# Reading an Antibody Interface on a Staphylococcal DUF4309 Protein

An arginine on one strand of this target sits beside an aspartate and close to a second arginine, so a binder meets attraction and repulsion within a small space. The target is a DUF4309 domain-containing protein from Staphylococcus, and the binder is an antibody Fv, with one heavy and one light variable domain. All structures and binding effects here are model predictions, so experiments might show something different.

Target sequence: MKKLVSAILIACVTLLTTYTGTANAMTGNDLESVKALQNGDQTIEGVTIGQSLKDVFREKGKGIHTQQAYGHDHYYEYHTKKGLMIVTTNGQSEQSKVKRISMSYQALNGPSYEDVKKEVSQKAITRAHYNSVTGNNGYVVDGKVSYQFASENPKDQHLKLYRIDLEA

Starting design, heavy then light: VH: QVQLQESGPGLVKPSETLSLTCAVSGHSIFGFFGGGWIRQPPGRGLEWIGSIFDEGIIFTNPSLKSRATISVDTSKNQFSLKLNSVTAADTAVYYCARLGRGRVLFEYWGQGTLVTVSS VL: DIQLTQSPSFLSASVGDRVTIICRASQGISKFLAWYQQKPGKAPKLLIYAADKLKSGVPSRFSGSGSGTEFTLTISSLQPEDFATYYCQQAYRLASTFGQGTKVEIK

Predicted starting complex, target first:
């Protein structure tokens, strides 16, 4: 009886402490966020695949709207402290749904290409390109998630995550 | 290393379609960079025409959006511009360029090709 | 639609002079501004991004500053190879725009 009551109280306190501290402190450009996406998380920087446009506006504001030049997609650009987020929707109404999220981080301080490759499935498509003049880039696609990598300059071959894309 | 090369007719008649191709060498354009088209009338400034980012994201200059079409052919490692219903005002040097990781900045440019619109 | 206006459109300066070029945006663009150099007969070359960050290989005499609606490109000690036309570009929206250019002539 005492052990069960103690376990419940500890779990409640631990959950509340973890929830308030961890949830508010998480970023989208770290290995923990990559692991969450690989485990089926569909949220990047507070925006979720399938979310209504009304809810996106409540969370992020109206953004900068552009309609696709050759189609029906709508893009909402958000300049955040962390970088540029693009939310793609299937329409411009309040009930329109998020179908793609693209987050490009301003700082080149994300996890390495090699570390992200360890987290993705064995079916992932991986490519790296090294060019001593134009720079170094990496690309990993694993189902509905893609990761893009760059280095600071052409002489630096250490590829770091700078962009995450998620599709419905 | 990486080269971008514009190609297409240097002379186009008024009302016809200007068609240019940018061939990319040194790496695949599939899946991890974007490109764009910029033009410069003789003796004038730069004008952004449009960019292609990821599959399914293409933006064009609003002043040209009804006339400009940008496409990509990954099997040929090329991306293209078509500009419909041209006039003498469309005479310019046309550049293709590669986007950098910032998605908007043109970090590497082709040499440019002059297109003259004349009878 | 974000318009960029550069000033001056033309300037003439001596080797060793400090040169300042201004770019003004029609609306706030935070620090999302880039500077390009174009020499006659050549394609433009990226110099500065994010208002104040030098592209790798750009000489340290070039610097950028500003945020919001007003930005400057400064050449601290003008060299003969710096004669060119300079363009600003807003990188705030995916539908980008360029300034009209500033031609720098060295005497």

Residues are numbered sequentially along each chain, not by an antibody scheme. The distinctive arginine is the target's R163, its neighbors D165 and R100. In the starting design, heavy D54 forms salt bridges with both arginines, while heavy R103 brings a like charge close to R163. Around them lie the target's aromatic Y75 and Y139, greasy I64 and I86, and polar E77, H79 and S102. Each variant below is compared with the parent, meaning the best design so far.

## The heavy-chain loops over the charged strands

How would you rate, as a modification to binding, a variant with three heavy-chain substitutions: G to N at position 31 (CDR-H1), I to S at position 57 (CDR-H2) and R to Y at position 103 (CDR-H3)?

Harmful, most likely, and by a large margin; the parent stays. In the parent, G31 only grazes the target's Y139 and Q148, I57 lies against Y75, and R103 hydrogen-bonds to S102. The model finds no reliable placement for the variant, so its contacts cannot explain the drop or single out a substitution.

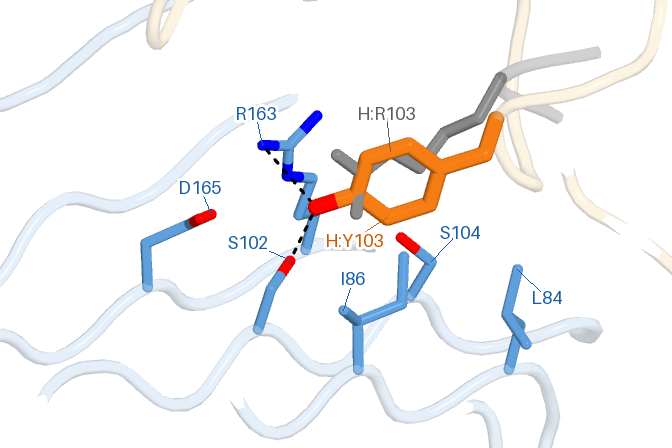
Heavy R to Y at position 103 near target L84, I86, S102, S104, R163 and D165, with the old side chain gray, the new one orange and the target blue. The close-ups each come from a single predicted structure, whose polar contacts are dashed; a bond that most other predictions lack is treated as absent in the text.

Does a variant with V to K at heavy position 104, in CDR-H3, bind the target less well than the parent?

No, it is predicted to bind better, and it becomes the new parent. V104 has no steady target contact. K104 forms a salt bridge with the target's E77 and rests against L84. The likely reason is charge: a positive side chain now faces a negative one.

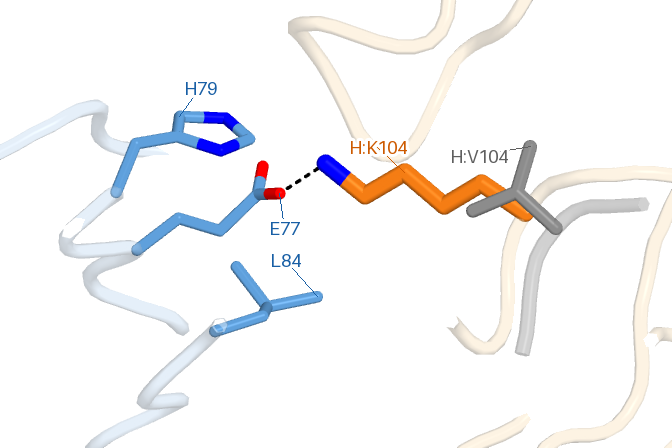
Heavy V to K at position 104 near target E77, H79 and L84.

Do F to V at heavy position 53 and E to R at heavy position 55, both in CDR-H2, together strengthen or weaken the complex?

They strengthen it, by prediction, and the pair is carried forward. V53 keeps the backbone hydrogen bond to the target's R163 that F53 made. E55 touches nothing steadily, whereas R55 forms a salt bridge with E167. That opposite-charge pairing may help, but the two substitutions arrive together, so neither can claim the gain.

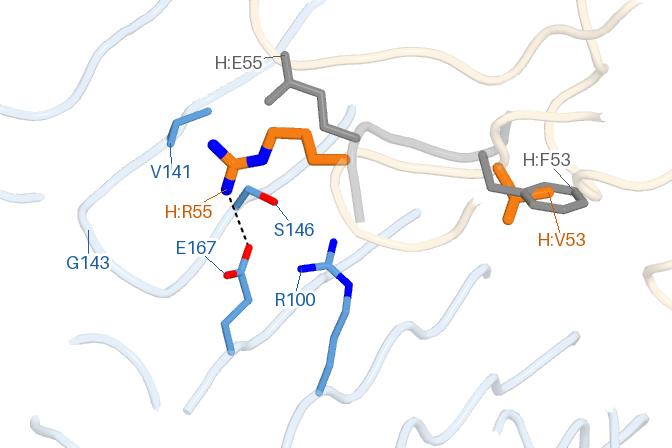
Heavy F to V at position 53 and E to R at position 55 near target R100, V141, G143, S146 and E167.

## The light chain's CDR-L1 and the middle of CDR-H3

Is the effect on affinity of F to K at light position 32, in CDR-L1, positive, negative or null?

Null, as predicted, so the parent stays. F32 lies against the target's H79, and K32 still does. Elsewhere, light Y92 loses its packing on H79 and heavy D54 its hydrogen bond to S102, while heavy S66 gains one to the backbone of A69. Aromaticity at light position 32 seems dispensable.

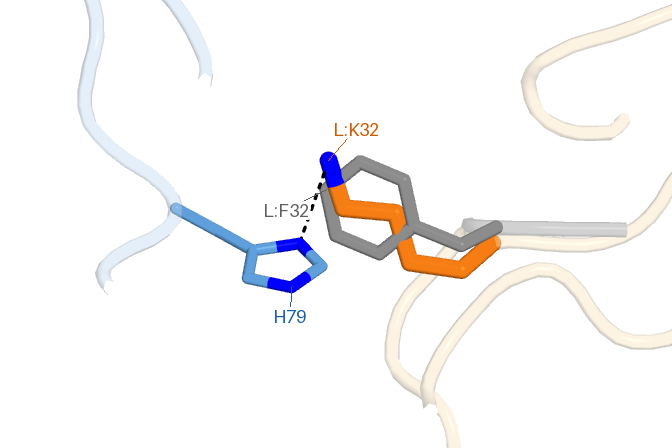
Light F to K at position 32 near target H79.

How would you rate R to Y at heavy position 101, in CDR-H3, as a modification to binding?

Harmful, most likely, and severely so; the parent stays. R101 packs against the target's L108 and Y162. Y101 keeps Y162 but trades L108 for A150. Heavy D54 also loses its hydrogen bond to S102, and heavy R103 its bond to the backbone of L84. Tyrosine lacks arginine's positive charge, which may be part of the cost.

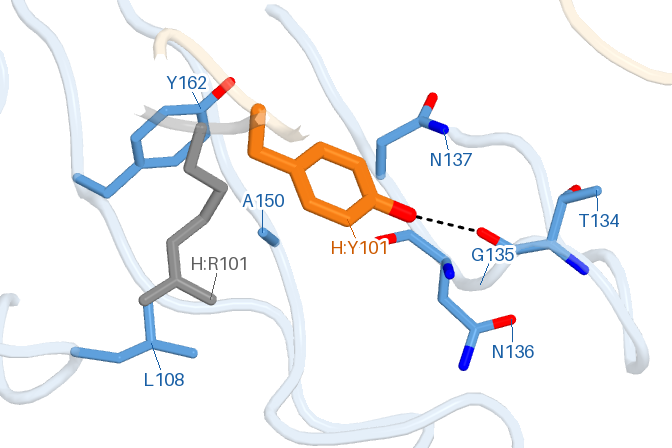
Heavy R to Y at position 101 near target L108, T134, G135, N136, N137, A150 and Y162.

Does a variant with I to T at heavy position 57 (CDR-H2), G to R at heavy position 102 (CDR-H3) and F to K at light position 32 (CDR-L1) bind less well than the parent?

No, it is predicted to bind better, and all three substitutions enter the new parent. T57 keeps I57's contacts with the target's Y75 and I86. G102 merely grazes L84, while R102 packs on Q106 and hydrogen-bonds to its side chain and backbone. Light K32 now only skims H79, and heavy K104 exchanges its salt bridge with E77 for a hydrogen bond to H79. The new polar contacts of R102 are a plausible source of the gain, but it is not isolated from T57.

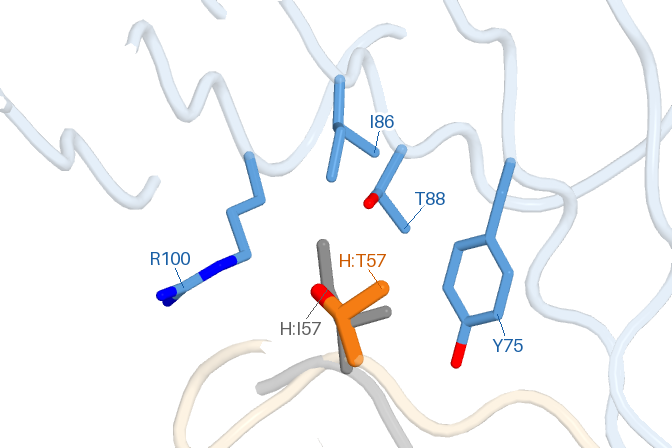
Heavy I to T at position 57 near target Y75, I86, T88 and R100.

## CDR-H2 and CDR-H1 against the strands

Does T to F at heavy position 57, in CDR-H2, strengthen or weaken the complex?

It weakens it, with a large predicted loss, and the parent stays. T57 sits against the target's Y75 and I86. F57 keeps I86, loses Y75 and meets S102 and R163 instead. The whole pose also shifts, perhaps because the ring is too bulky for this spot.

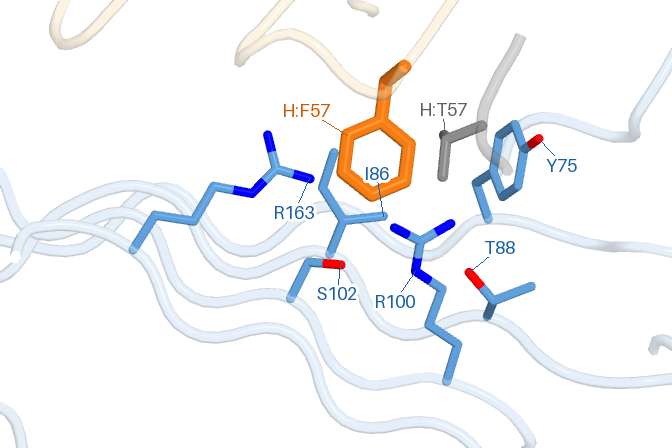
Heavy T to F at position 57 near target Y75, I86, T88, R100, S102 and R163.

Is the effect on affinity of G to S at heavy position 31, in CDR-H1, positive, negative or null?

Null, by prediction; the parent is unchanged. G31 just grazes the target's Y139 and Q148. S31 hydrogen-bonds to N137 and packs on G138 and Y139. These added contacts bring no predicted gain, and the contact picture does not say why.

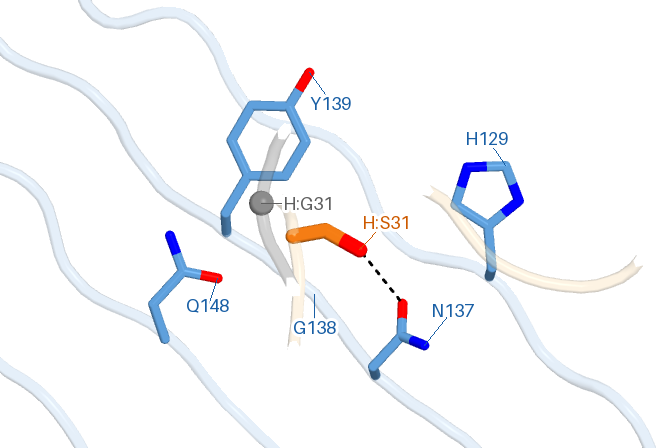
Heavy G to S at position 31 near target N137, G138, Y139, Q148 and H129.

How would you rate a variant with F to T at heavy position 32 (CDR-H1) and V to T at heavy position 53 (CDR-H2)?

Harmful, most likely, with a large loss, so the parent stays. F32 packs against the target's N137, while V53 only brushes I86 and R163. The variant has no dependable modelled pose, so its new contacts are unknown and the blame cannot be divided.

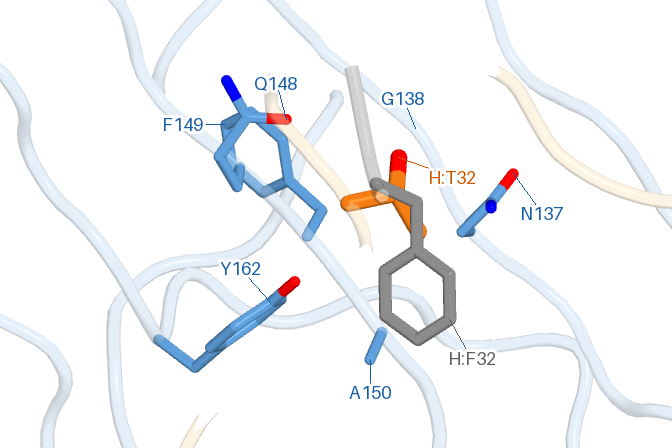
Heavy F to T at position 32, with the variant laid onto the earlier design's pose, near target N137, G138, Q148, F149, A150 and Y162.

Does a variant with F to I at heavy position 30, in CDR-H1, bind less well than the parent?

No, just as well, according to the prediction; the parent stays. F30 packs on the target's Y139 and V141, and I30 keeps only Y139. Heavy R103 gains a hydrogen bond to the backbone of L84. Isoleucine is also hydrophobic, which may be enough here without an aromatic ring.

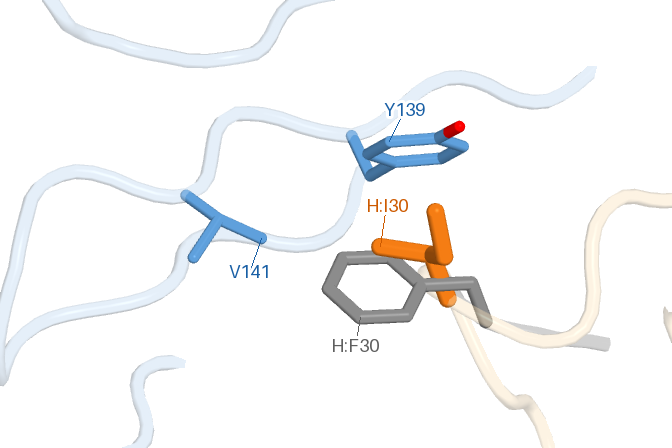
Heavy F to I at position 30 near target Y139 and V141.

## CDR-H3, CDR-H2 and the light chain's CDR-L3

Does R to L at heavy position 101, in CDR-H3, strengthen or weaken the complex?

It is predicted to weaken it, and the parent stays. R101 now hydrogen-bonds to the backbone of the target's Y105 and Q106 and packs on L108 and Y162. L101 packs only on N137. Heavy R102 moves onto L108 and Y162 but loses its bond to the Q106 side chain. Leucine's side chain has no charge and cannot hydrogen-bond, which probably accounts for some of the loss.

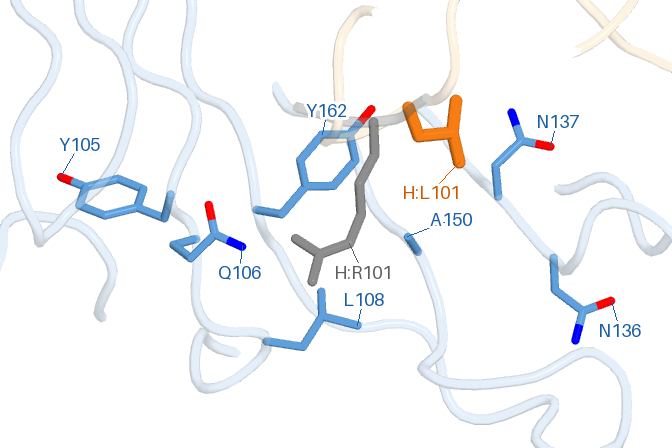
Heavy R to L at position 101 near target Y105, Q106, L108, N136, N137, A150 and Y162.

Is the combined effect on affinity of F to Y at heavy position 59 (CDR-H2) and L to F at light position 94 (CDR-L3) positive, negative or null?

Negative, and strongly so in the prediction; the parent stays. Y59 keeps F59's packing on the target's T66 and Y75 and gains a hydrogen bond to E77. F94 keeps L94's packing on E77, L84 and I86 but loses its backbone hydrogen bond to E77. Light Y92 also loses its backbone bond to H79. These losses point the right way, but do not clearly explain so large a fall.

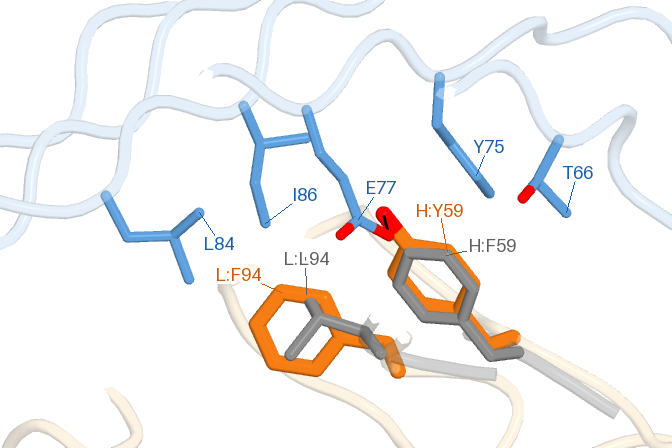
Heavy F to Y at position 59 and light L to F at position 94 near target T66, Y75, E77, L84 and I86.

How would you rate a variant with three CDR-H3 substitutions in the heavy chain: R to H at position 101, R to Y at position 102 and R to G at position 103?

Harmful, most likely, and heavily; the parent stays. H101 retains only the target's Y162. Y102 keeps R102's bonds to Q106 and adds packing on S104 and Y105. G103 touches nothing steadily, whereas R103 hydrogen-bonds to S102 and S104. Glycine has no side chain to replace those bonds, though the three effects cannot be separated.

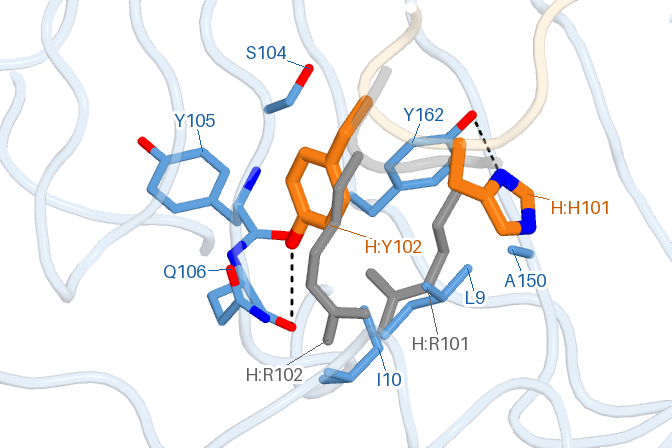
Heavy R to H at position 101 and R to Y at position 102 near target L9, I10, S104, Y105, Q106, A150 and Y162.

Does a variant with T to V at heavy position 57 (CDR-H2) and Y to E at light position 92 (CDR-L3) bind less well than the parent?

Yes, less well, by prediction, and the parent stays. V57 keeps the target's Y75 but loses I86. E92 keeps the backbone hydrogen bond to H79 but gives up Y92's packing on I64. Heavy D54 gains a salt bridge with R163, without rescuing the variant. A charged glutamate is a poor match for greasy I64, a possible but unisolated cause.

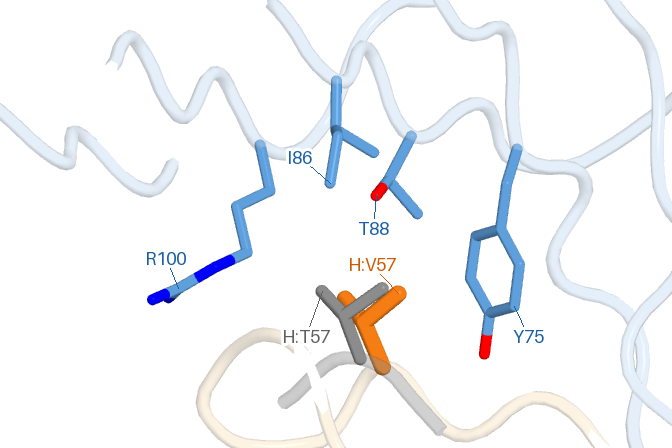
Heavy T to V at position 57 near target Y75, I86, T88 and R100.

## CDR-H1 with its neighbors

Do G to M at heavy position 31, F to Y at heavy position 32 (both CDR-H1) and L to N at light position 94 (CDR-L3) together strengthen or weaken the complex?

They weaken it, with a large predicted loss; the parent stays. In the parent, G31 grazes the target's Y139 and Q148, F32 packs on N137, and L94 packs on E77, L84 and I86 with a backbone hydrogen bond to E77. The variant's pose is too uncertain to show what replaces these, or which substitution matters most.

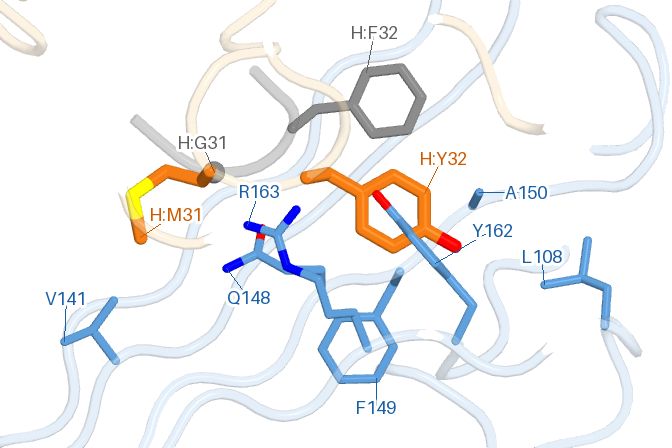
Heavy G to M at position 31 and F to Y at position 32, with the variant laid onto the earlier design's pose, near target L108, V141, Q148, F149, A150, Y162 and R163.

Is the combined effect on affinity of F to M at heavy position 30 (CDR-H1) and K to Q at heavy position 104 (CDR-H3) positive, negative or null?

Null, as predicted, so the parent stays. M30 keeps the target's Y139, loses V141 and gains a backbone hydrogen bond to Q148. Q104 only grazes H79, where K104 hydrogen-bonds. Methionine, like phenylalanine, is hydrophobic, which may help preserve binding at position 30.

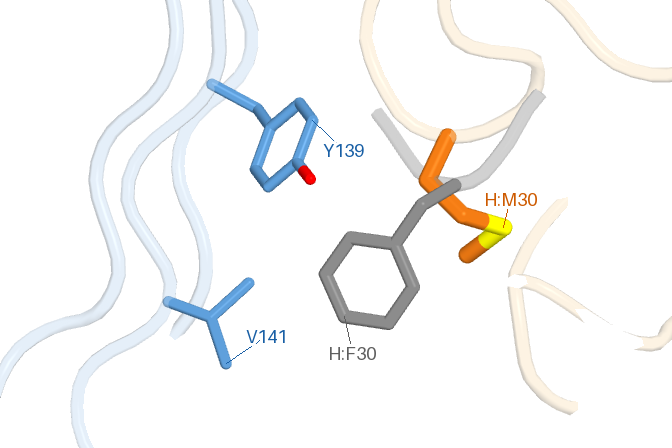
Heavy F to M at position 30 near target Y139 and V141.

## The whole interface

The best design overall is the parent that gained heavy T57, heavy R102 and light K32 together, on top of heavy K104, V53 and R55. Its predicted binding is far better than the starting design's.

Final design, heavy then light: VH: QVQLQESGPGLVKPSETLSLTCAVSGHSIFGFFGGGWIRQPPGRGLEWIGSIVDRGTIFTNPSLKSRATISVDTSKNQFSLKLNSVTAADTAVYYCARLGRRRKLFEYWGQGTLVTVSS VL: DIQLTQSPSFLSASVGDRVTIICRASQGISKKLAWYQQKPGKAPKLLIYAADKLKSGVPSRFSGSGSGTEFTLTISSLQPEDFATYYCQQAYRLASTFGQGTKVEIK

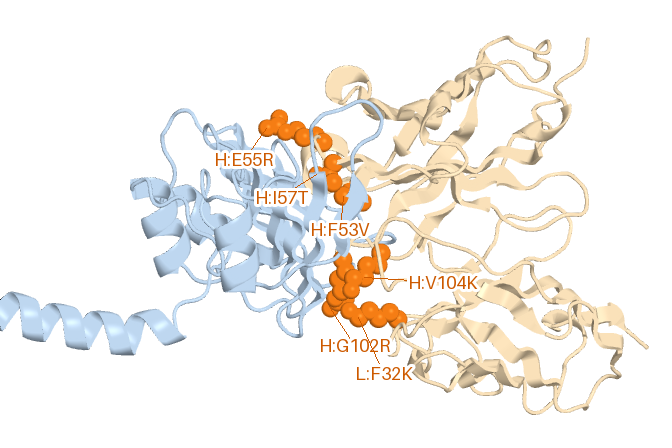
The whole final complex, with the target pale blue, the binder pale orange, and the side chains that differ from the start shown as orange spheres.

What does this target want from a binder? The predictions favor a basic CDR-H3. Arginine at heavy position 101 is the firmest lesson, since tyrosine and leucine each weaken predicted binding on their own. R102 reaches Q106 and R103 reaches S102 and S104, despite R103's like charge near R163, but their separate worth is untested. Lysine at position 104 helps when introduced alone; later, glutamine appears tolerated alongside a change at position 30.

In CDR-H2, D54 offers the negative charge that pairs with R100. Position 57 favors a modest side chain such as threonine beside Y75 and I86, and phenylalanine is best avoided. Valine and serine there appear only in weaker combinations, so their own effects remain open. R55 arrives with a gain, yet its salt bridge with E167 is absent from the final contacts.

In CDR-H1, position 30 needs a hydrophobic side chain, not necessarily an aromatic one. Keeping F32 is prudent, although both of its replacements were tested in company. On the light chain, Y92 and L94 supply packing around I64, L84 and I86, as well as backbone hydrogen bonds to H79 and E77, so keeping both is the cautious choice. Light position 32 accepts phenylalanine or lysine.